# Shaping a minibinder for a tail assembly chaperone

The starting design is an 87-residue minibinder with three helices, set against a tail assembly chaperone from Actinomycetes (possibly one domain of it).

Target: MIEFKVRPEGGELFEVTATTRDILSWEKVTKGASLKQLMENLHTADLYKVAHFAAKRQQLFTGSLQEFEETCDLEFEIEEEGQDPTPSAR

Starting design: SLERIFDRLLGRLERLYDYLDPRRAHPDYGFAFDFVKKLMRDLRALRRASRRGEISEEEVYERLKIANIHINLAAIYVAMVDEAVAQ

Computed backbone of the complex, before any changes:
């Protein structure tokens, strides 16, 4: 999963969690999108699209993608102490 | 500290590496395996440069944020391949 911190204009910072579901939603509606391409060529605009899907799914944002991109800052943070899961050996 | 962040990210990559290594003959797992190996090489090189003082701690931190995103994308990708293989 990917955690984003979202800073909306005139609003409080909130955190969204993007999962495989949000990546799949992004791929289904974005022409030419794939997770492989995102991995090979990371674009901020694609991260905004994924975060927007996650924010809407979590009911933390209700606007369009254009509104999200125009009114929110997407912040990436890294913690010194890791709590992020990796895929376990199954 | 930066060293604790490096330890955490390399630890995550090592676990992904160990998971992917016996599965690497499968094309989609193999893609993830090669991606993880490159990240490990790049992160180790960044750690060496950081220890030598060749780049500022602020820039090292920014590059670690990008590396963390790549690791998380790799983890999601592997989970999606696992799901597809299970079907």

Binder helix 3 lies across a hydrophobic surface that includes target Ile2, Leu35, Leu38, Met39 and Leu42. Helix 2 meets target Lys36, Met39 and Glu40, while helix 1 follows the acidic stretch after target Ile78. Every structure and outcome here is a computer prediction, not a laboratory measurement.

Each design is compared with the reference, the best so far, initially the starting design. Changes are always in the binder, and target residues are marked as such.

## Design 1

Problem: Arg12 grazes target Asp84 and Thr86, and Phe31 rests on target Lys36, Met39 and Glu40. What does p.Arg12Met/p.Phe31Met do?

Solution: It is predicted to be severely damaging. Met31 keeps those partners and Met12 gains packing, but Asp28 loses its salt bridge to target Lys36. A flexible chain may replace the flat ring poorly.

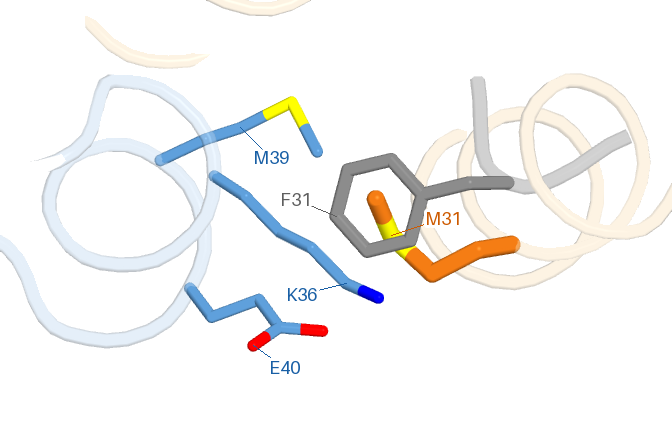
The change p.Phe31Met beside target Lys36, Met39 and Glu40, with the old side chain gray, the new one orange and target residues blue. Each close-up shows one of several predicted models, with close polar atoms joined by dashes; the text follows the consensus of the predictions, so the two can differ.

## Design 2

Problem: Arg4 forms a salt bridge with target Glu81, while Leu16 has no steady partner. How does p.Arg4Leu/p.Leu16Ile fare?

Solution: The pair is predicted to be tolerated, leaving the reference in place. Leu4 packs against target Glu81, so the salt bridge seems dispensable.

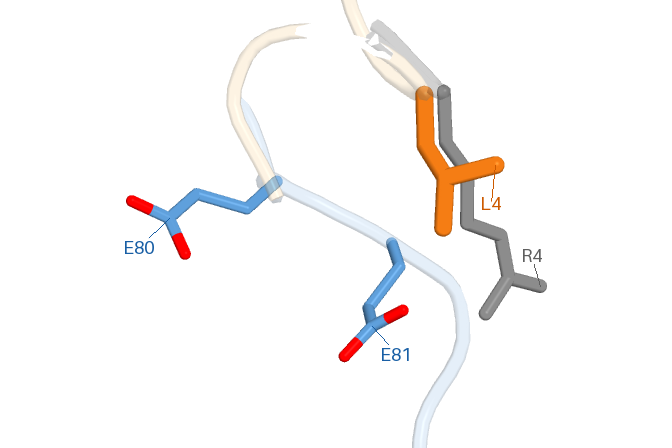
The change p.Arg4Leu near target Glu80 and Glu81.

## Design 3

Problem: In helix 3, Leu73 touches target Ile2, Leu35, Leu38 and Met39, and Ile76 touches target Met1, Ile2 and Thr20. What follows from p.Leu73Ile/p.Ile76Glu?

Solution: The result is predicted to be highly damaging. Both positions lose target Ile2. Glu76 hydrogen-bonds to target Thr20 and the Met1 backbone, but placing a charge against target Ile23 and Leu35 is probably costly.

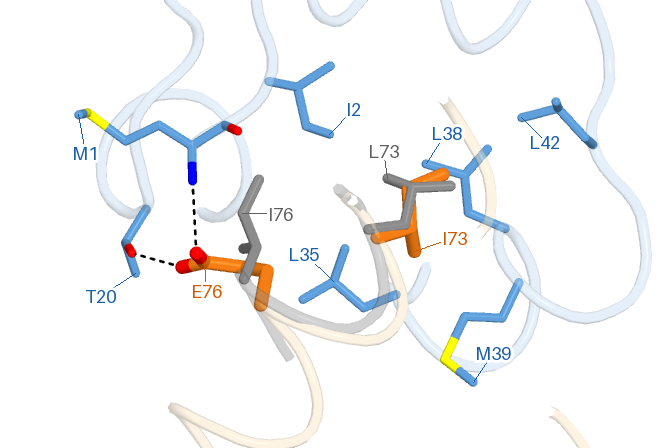
The changes p.Leu73Ile/p.Ile76Glu among target Met1, Ile2, Thr20, Leu35 and Met39.

## Design 4

Problem: Arg15 makes no lasting contact, and Phe35, in helix 2, leans on target Met39. What about p.Arg15Ser/p.Phe35Met?

Solution: This is predicted to be very damaging. Met35 still reaches target Met39 and adds Glu40, so the contacts leave the decline unexplained.

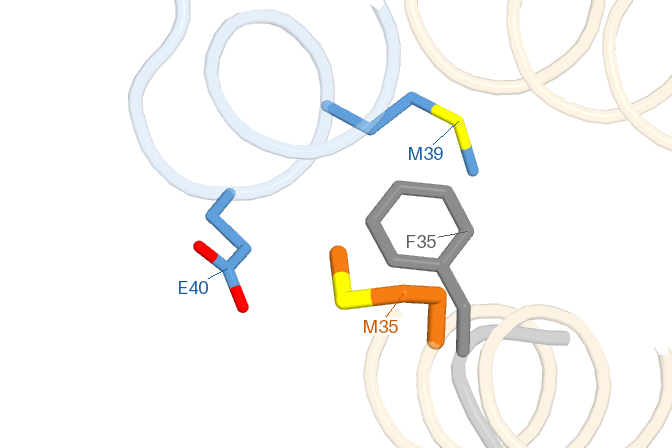
The change p.Phe35Met beside target Met39 and Glu40.

## Design 5

Problem: Arg8 binds the target's Glu79 backbone and Asp84, Phe31 covers target Met39, and Tyr61 hydrogen-bonds to the target's Ile78 backbone. What comes of p.Arg8Pro/p.Phe31Asn/p.Tyr61Phe?

Solution: The trio is predicted to be severely damaging, and no reliable binding arrangement emerges. Proline may disrupt helix 1, though the lost ring at 31 or hydroxyl at 61 could contribute.

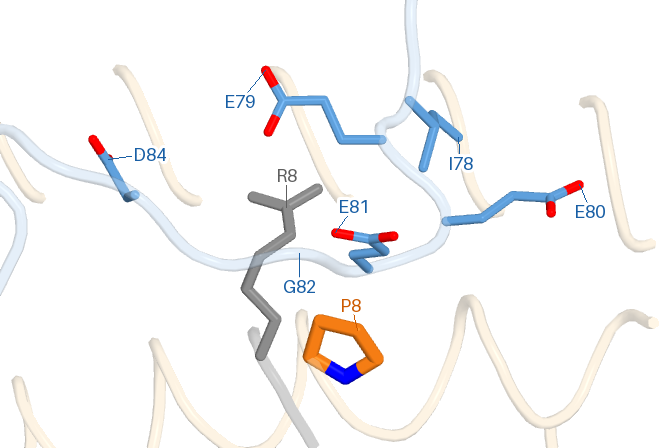
The change p.Arg8Pro along target Ile78 to Gly82 and Asp84.

## Design 6

Problem: Arg8 holds the target's acidic stretch, Tyr19 touches target Arg90, and Phe35 meets target Met39. How does p.Arg8Ala/p.Tyr19His/p.Phe35Leu compare?

Solution: It is predicted to be strongly damaging. Leu35 keeps its partner, but His19 has none, Ala8 merely packs against target Glu80, and Leu9 loses target Ile78. Helix 1 has probably lost some anchoring.

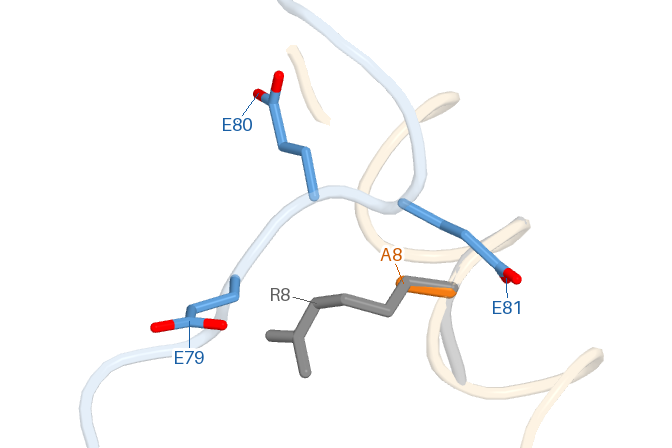
The change p.Arg8Ala near target Glu79, Glu80 and Glu81, with the old binder laid onto the new pose.

## Design 7

Problem: Glu57 has no steady partner, and Ile76 sits against target Met1, Ile2 and Thr20. What is the effect of p.Glu57Arg/p.Ile76Met?

Solution: The pair is predicted to be advantageous and becomes the reference. Met76 adds target Thr19 and Ile23, suggesting that a longer, unbranched chain fills this site better. Arg57 makes no steady contact, though its charge may suit the acidic target.

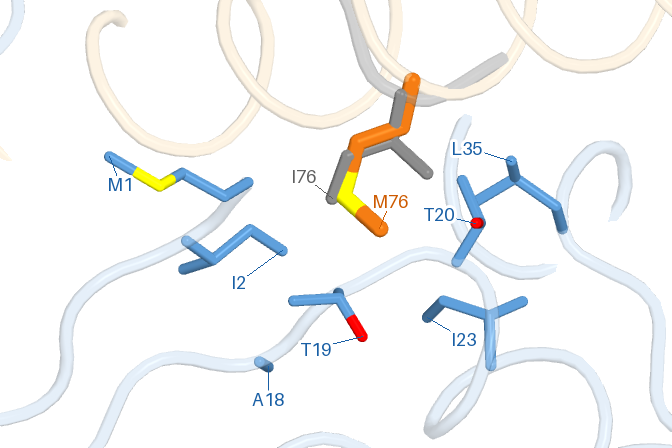
The change p.Ile76Met among target Met1, Ile2, Thr19, Thr20 and Ile23.

## Design 8

Problem: Leu64 brushes target Ile78, and Met80, late in helix 3, spans target Thr20 and Leu24. What happens with p.Leu64Arg/p.Met80Val?

Solution: The outcome is predicted to be heavily damaging. Val80 appears too short to reach target Leu24, and neither Arg64 nor Lys65 holds target Ile78.

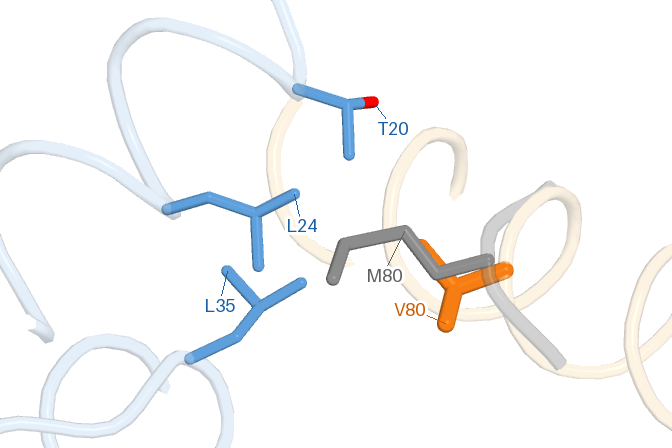
The change p.Met80Val near target Thr20, Leu24 and Leu35.

## Design 9

Problem: Phe35 touches target Met39, Ile69 meets target Leu42, Leu47 and Phe76, and Met76 fills the site around target Thr20. How does p.Phe35Gln/p.Ile69Val/p.Met76Ile fare?

Solution: Together they are predicted to be very damaging. Gln35 and Val69 keep their partners, but Ile76 gives up target Thr19 and Thr20, and Leu73 loses target Met39. Thinner hydrophobic packing is a plausible cause.

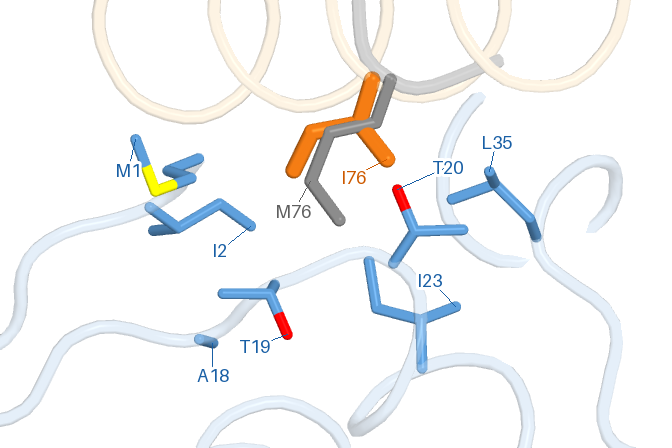
The change p.Met76Ile among target Met1, Ile2, Thr19, Thr20 and Ile23.

## Design 10

Problem: Arg8 hydrogen-bonds to the target's Glu79 backbone, Arg57 is unpartnered, and Leu73 sits amid target Ile2, Leu35, Leu38 and Met39. What does p.Arg8Ala/p.Arg57Lys/p.Leu73Ile do?

Solution: It is predicted to be severely damaging. Ala8 loses the hydrogen bond, while Ile73 retains its partners. Both changes have appeared in earlier setbacks, so either could matter; isoleucine's branching near the backbone may suit this helix less well.

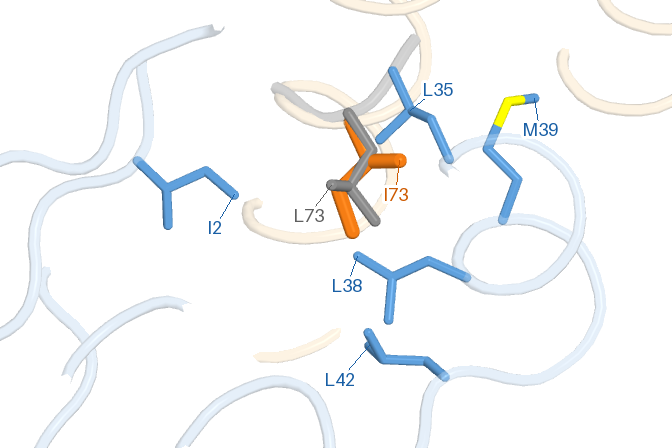
The change p.Leu73Ile among target Ile2, Leu35, Leu38 and Met39.

## Design 11

Problem: Ser1 skims target Glu80, Ile5 lies along target Ile78 to Glu80, and Met76 reaches target Thr19 and Ile23. What about p.Ser1Leu/p.Ile5Tyr/p.Met76Leu?

Solution: This set is predicted to be damaging, though less dramatically. Leu76 keeps methionine's partners, but Tyr5 touches only target Ile78, which Leu9 loses. The bulky ring may displace helix 1.

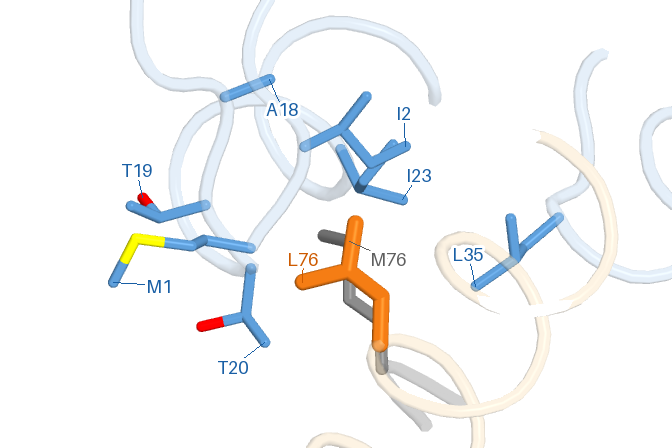
The change p.Met76Leu among target Met1, Ile2, Thr19, Thr20 and Ile23.

## Design 12

Problem: In helix 3, Asn72 lightly touches target Met1 and Ile2, and Glu83 has no steady partner. What follows from p.Asn72Asp/p.Glu83Ala?

Solution: These changes are predicted to be advantageous and carry forward into a new reference. Their contacts hardly differ and offer no explanation. Asp72 might favor the target's positively charged amino terminus.

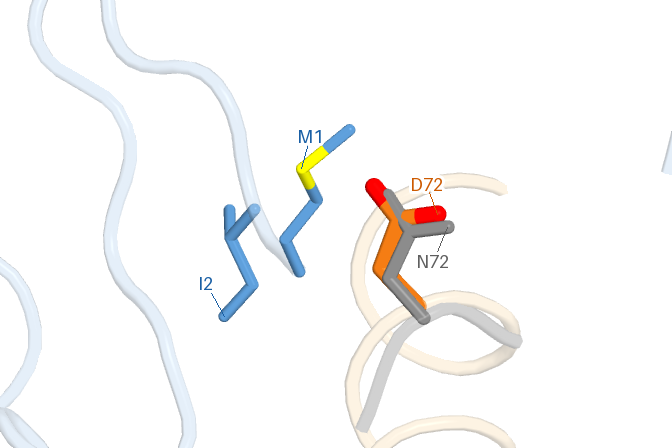
The change p.Asn72Asp beside target Met1 and Ile2.

## Design 13

Problem: Tyr61 packs and hydrogen-bonds at target Ile78, while Ala79 and Val81 lack steady contacts. How does p.Tyr61Arg/p.Ala79Glu/p.Val81Thr compare?

Solution: The combination is predicted to be advantageous, and the reference now includes all three. Arg61 only grazes target Ile78 and Glu81, while binder Glu79 gains target Thr20. That contact, or added positive charge near the acidic stretch, may outweigh the lost hydrogen bond.

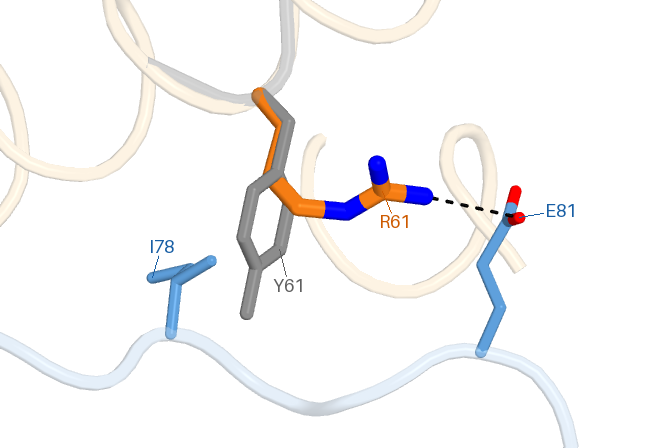
The change p.Tyr61Arg near target Ile78 and Glu81, with the old binder laid onto the new pose.

## Design 14

Problem: Ile5 touches target Ile78, and Phe31 covers target Lys36, Met39 and Glu40. What comes of p.Ile5Leu/p.Phe31Leu?

Solution: The pair is predicted to be highly damaging. Leu5 gains contacts, but Leu31 retains only target Lys36, and Leu73 loses target Leu35. Position 31 again appears to need its ring.

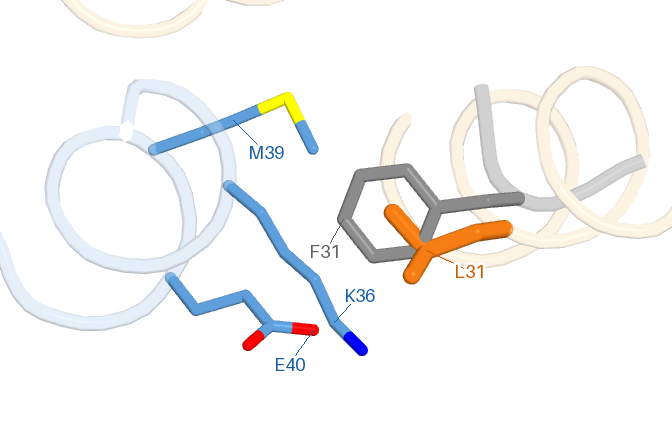
The change p.Phe31Leu beside target Lys36, Met39 and Glu40.

## Design 15

Problem: Ile5 rests on target Ile78, and Tyr77, in helix 3, on target Leu35, Lys36 and Met39. What happens with p.Ile5Val/p.Tyr77His?

Solution: This is predicted to be tolerated, and the reference stands. Both positions keep their partners, so a smaller branched chain and a smaller ring apparently suffice. Salt bridges from Asp28 to target Lys36 and Arg61 to target Glu80 bring no evident gain.

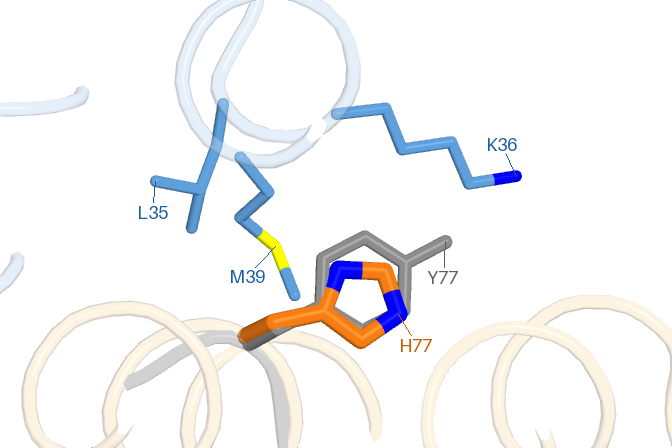
The change p.Tyr77His beside target Leu35, Lys36 and Met39.

## Design 16

Problem: Arg4 and Tyr19 now lack steady partners, while Tyr77 meets target Leu35, Lys36 and Met39. What does p.Arg4Thr/p.Tyr19Glu/p.Tyr77His do?

Solution: It is predicted to be neutral and is not carried forward. Thr4 and Glu19 remain unengaged. His77 loses target Lys36 but keeps Leu35 and Met39, probably the more important partners.

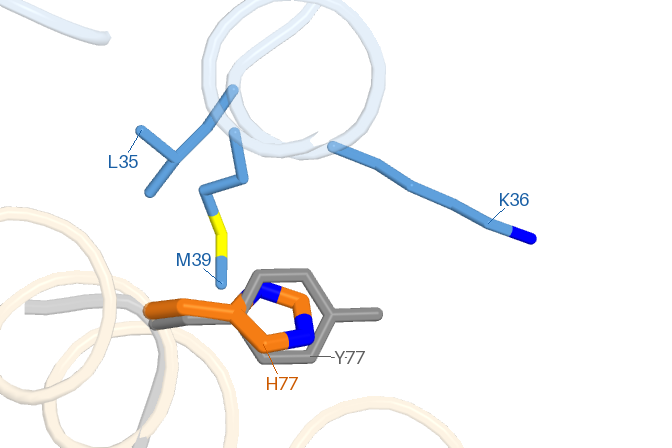
The change p.Tyr77His near target Leu35, Lys36 and Met39.

## Design 17

Problem: Ser1 brushes target Glu81, Arg15 is unpartnered, and Lys65, in helix 3, lies against target Ile78. How does p.Ser1Lys/p.Arg15Tyr/p.Lys65Phe fare?

Solution: The result is predicted to be strongly damaging. Phe65 spreads over target Phe76, Glu77 and Ile78, but Ile69 loses target Phe76. The ring may crowd its neighbor, and it also removes a positive charge near acidic residues.

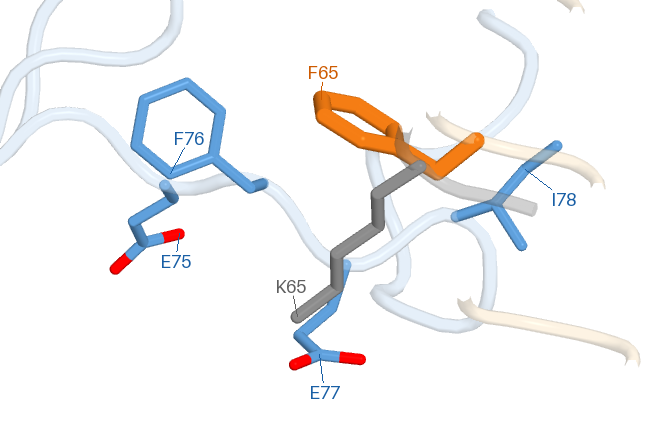
The change p.Lys65Phe along target Glu75 to Ile78.

## Design 18

Problem: Arg4 has no steady contact, Phe35 leans on target Met39, and Leu64 skims target Ile78. What is the effect of p.Arg4Asp/p.Phe35Ile/p.Leu64Ala?

Solution: These changes are predicted to be severely damaging, although the contacts at all three positions persist unchanged. Asp4 may repel the acidic stretch, or the smaller side chains may weaken the binder's own packing.

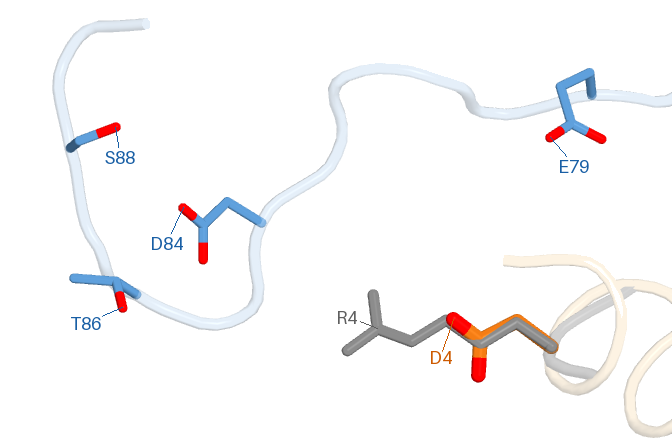
The change p.Arg4Asp near target Glu79, Asp84, Thr86 and Ser88.

## What the predictions favor

Design 13 is the best overall, accumulating p.Glu57Arg/p.Tyr61Arg/p.Asn72Asp/p.Ile76Met/p.Ala79Glu/p.Val81Thr/p.Glu83Ala. It is predicted to be far better than the start, with a confidently modelled interface.

Final design: SLERIFDRLLGRLERLYDYLDPRRAHPDYGFAFDFVKKLMRDLRALRRASRRGEISREEVRERLKIANIHIDLAAMYVEMTDAAVAQ

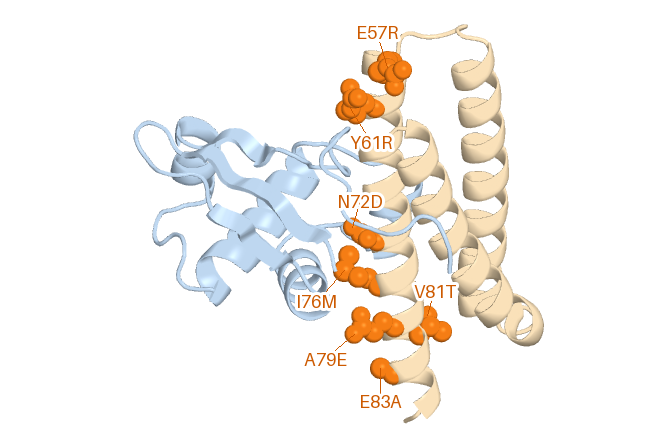
The final complex, with the target pale blue, the binder pale orange and side chains that differ from the start as orange spheres.

Because changes always come in groups, individual preferences are inferences. The predictions favor a hydrophobic face on helix 3: Ile69 against target Leu42, Leu47 and Phe76, Leu73 against target Ile2, Leu35, Leu38 and Met39, and long methionines at 76 and 80 around target Thr20 and Ile23. Position 77 accepts tyrosine or histidine. In helix 2, Phe31 and Phe35 cover target Met39, and every design replacing either fares much worse.

Around target Ile78, the predictions favor isoleucine or valine at 5, along with Leu9 and Lys65. Positive charge suits the acidic stretch beyond, where the final model pairs Arg8 with target Glu79 and Arg57 with target Glu81. They argue against shortening Arg8 or Met80, placing isoleucine at 73 or a charge at 76, and adding bulky rings at 5 or 65.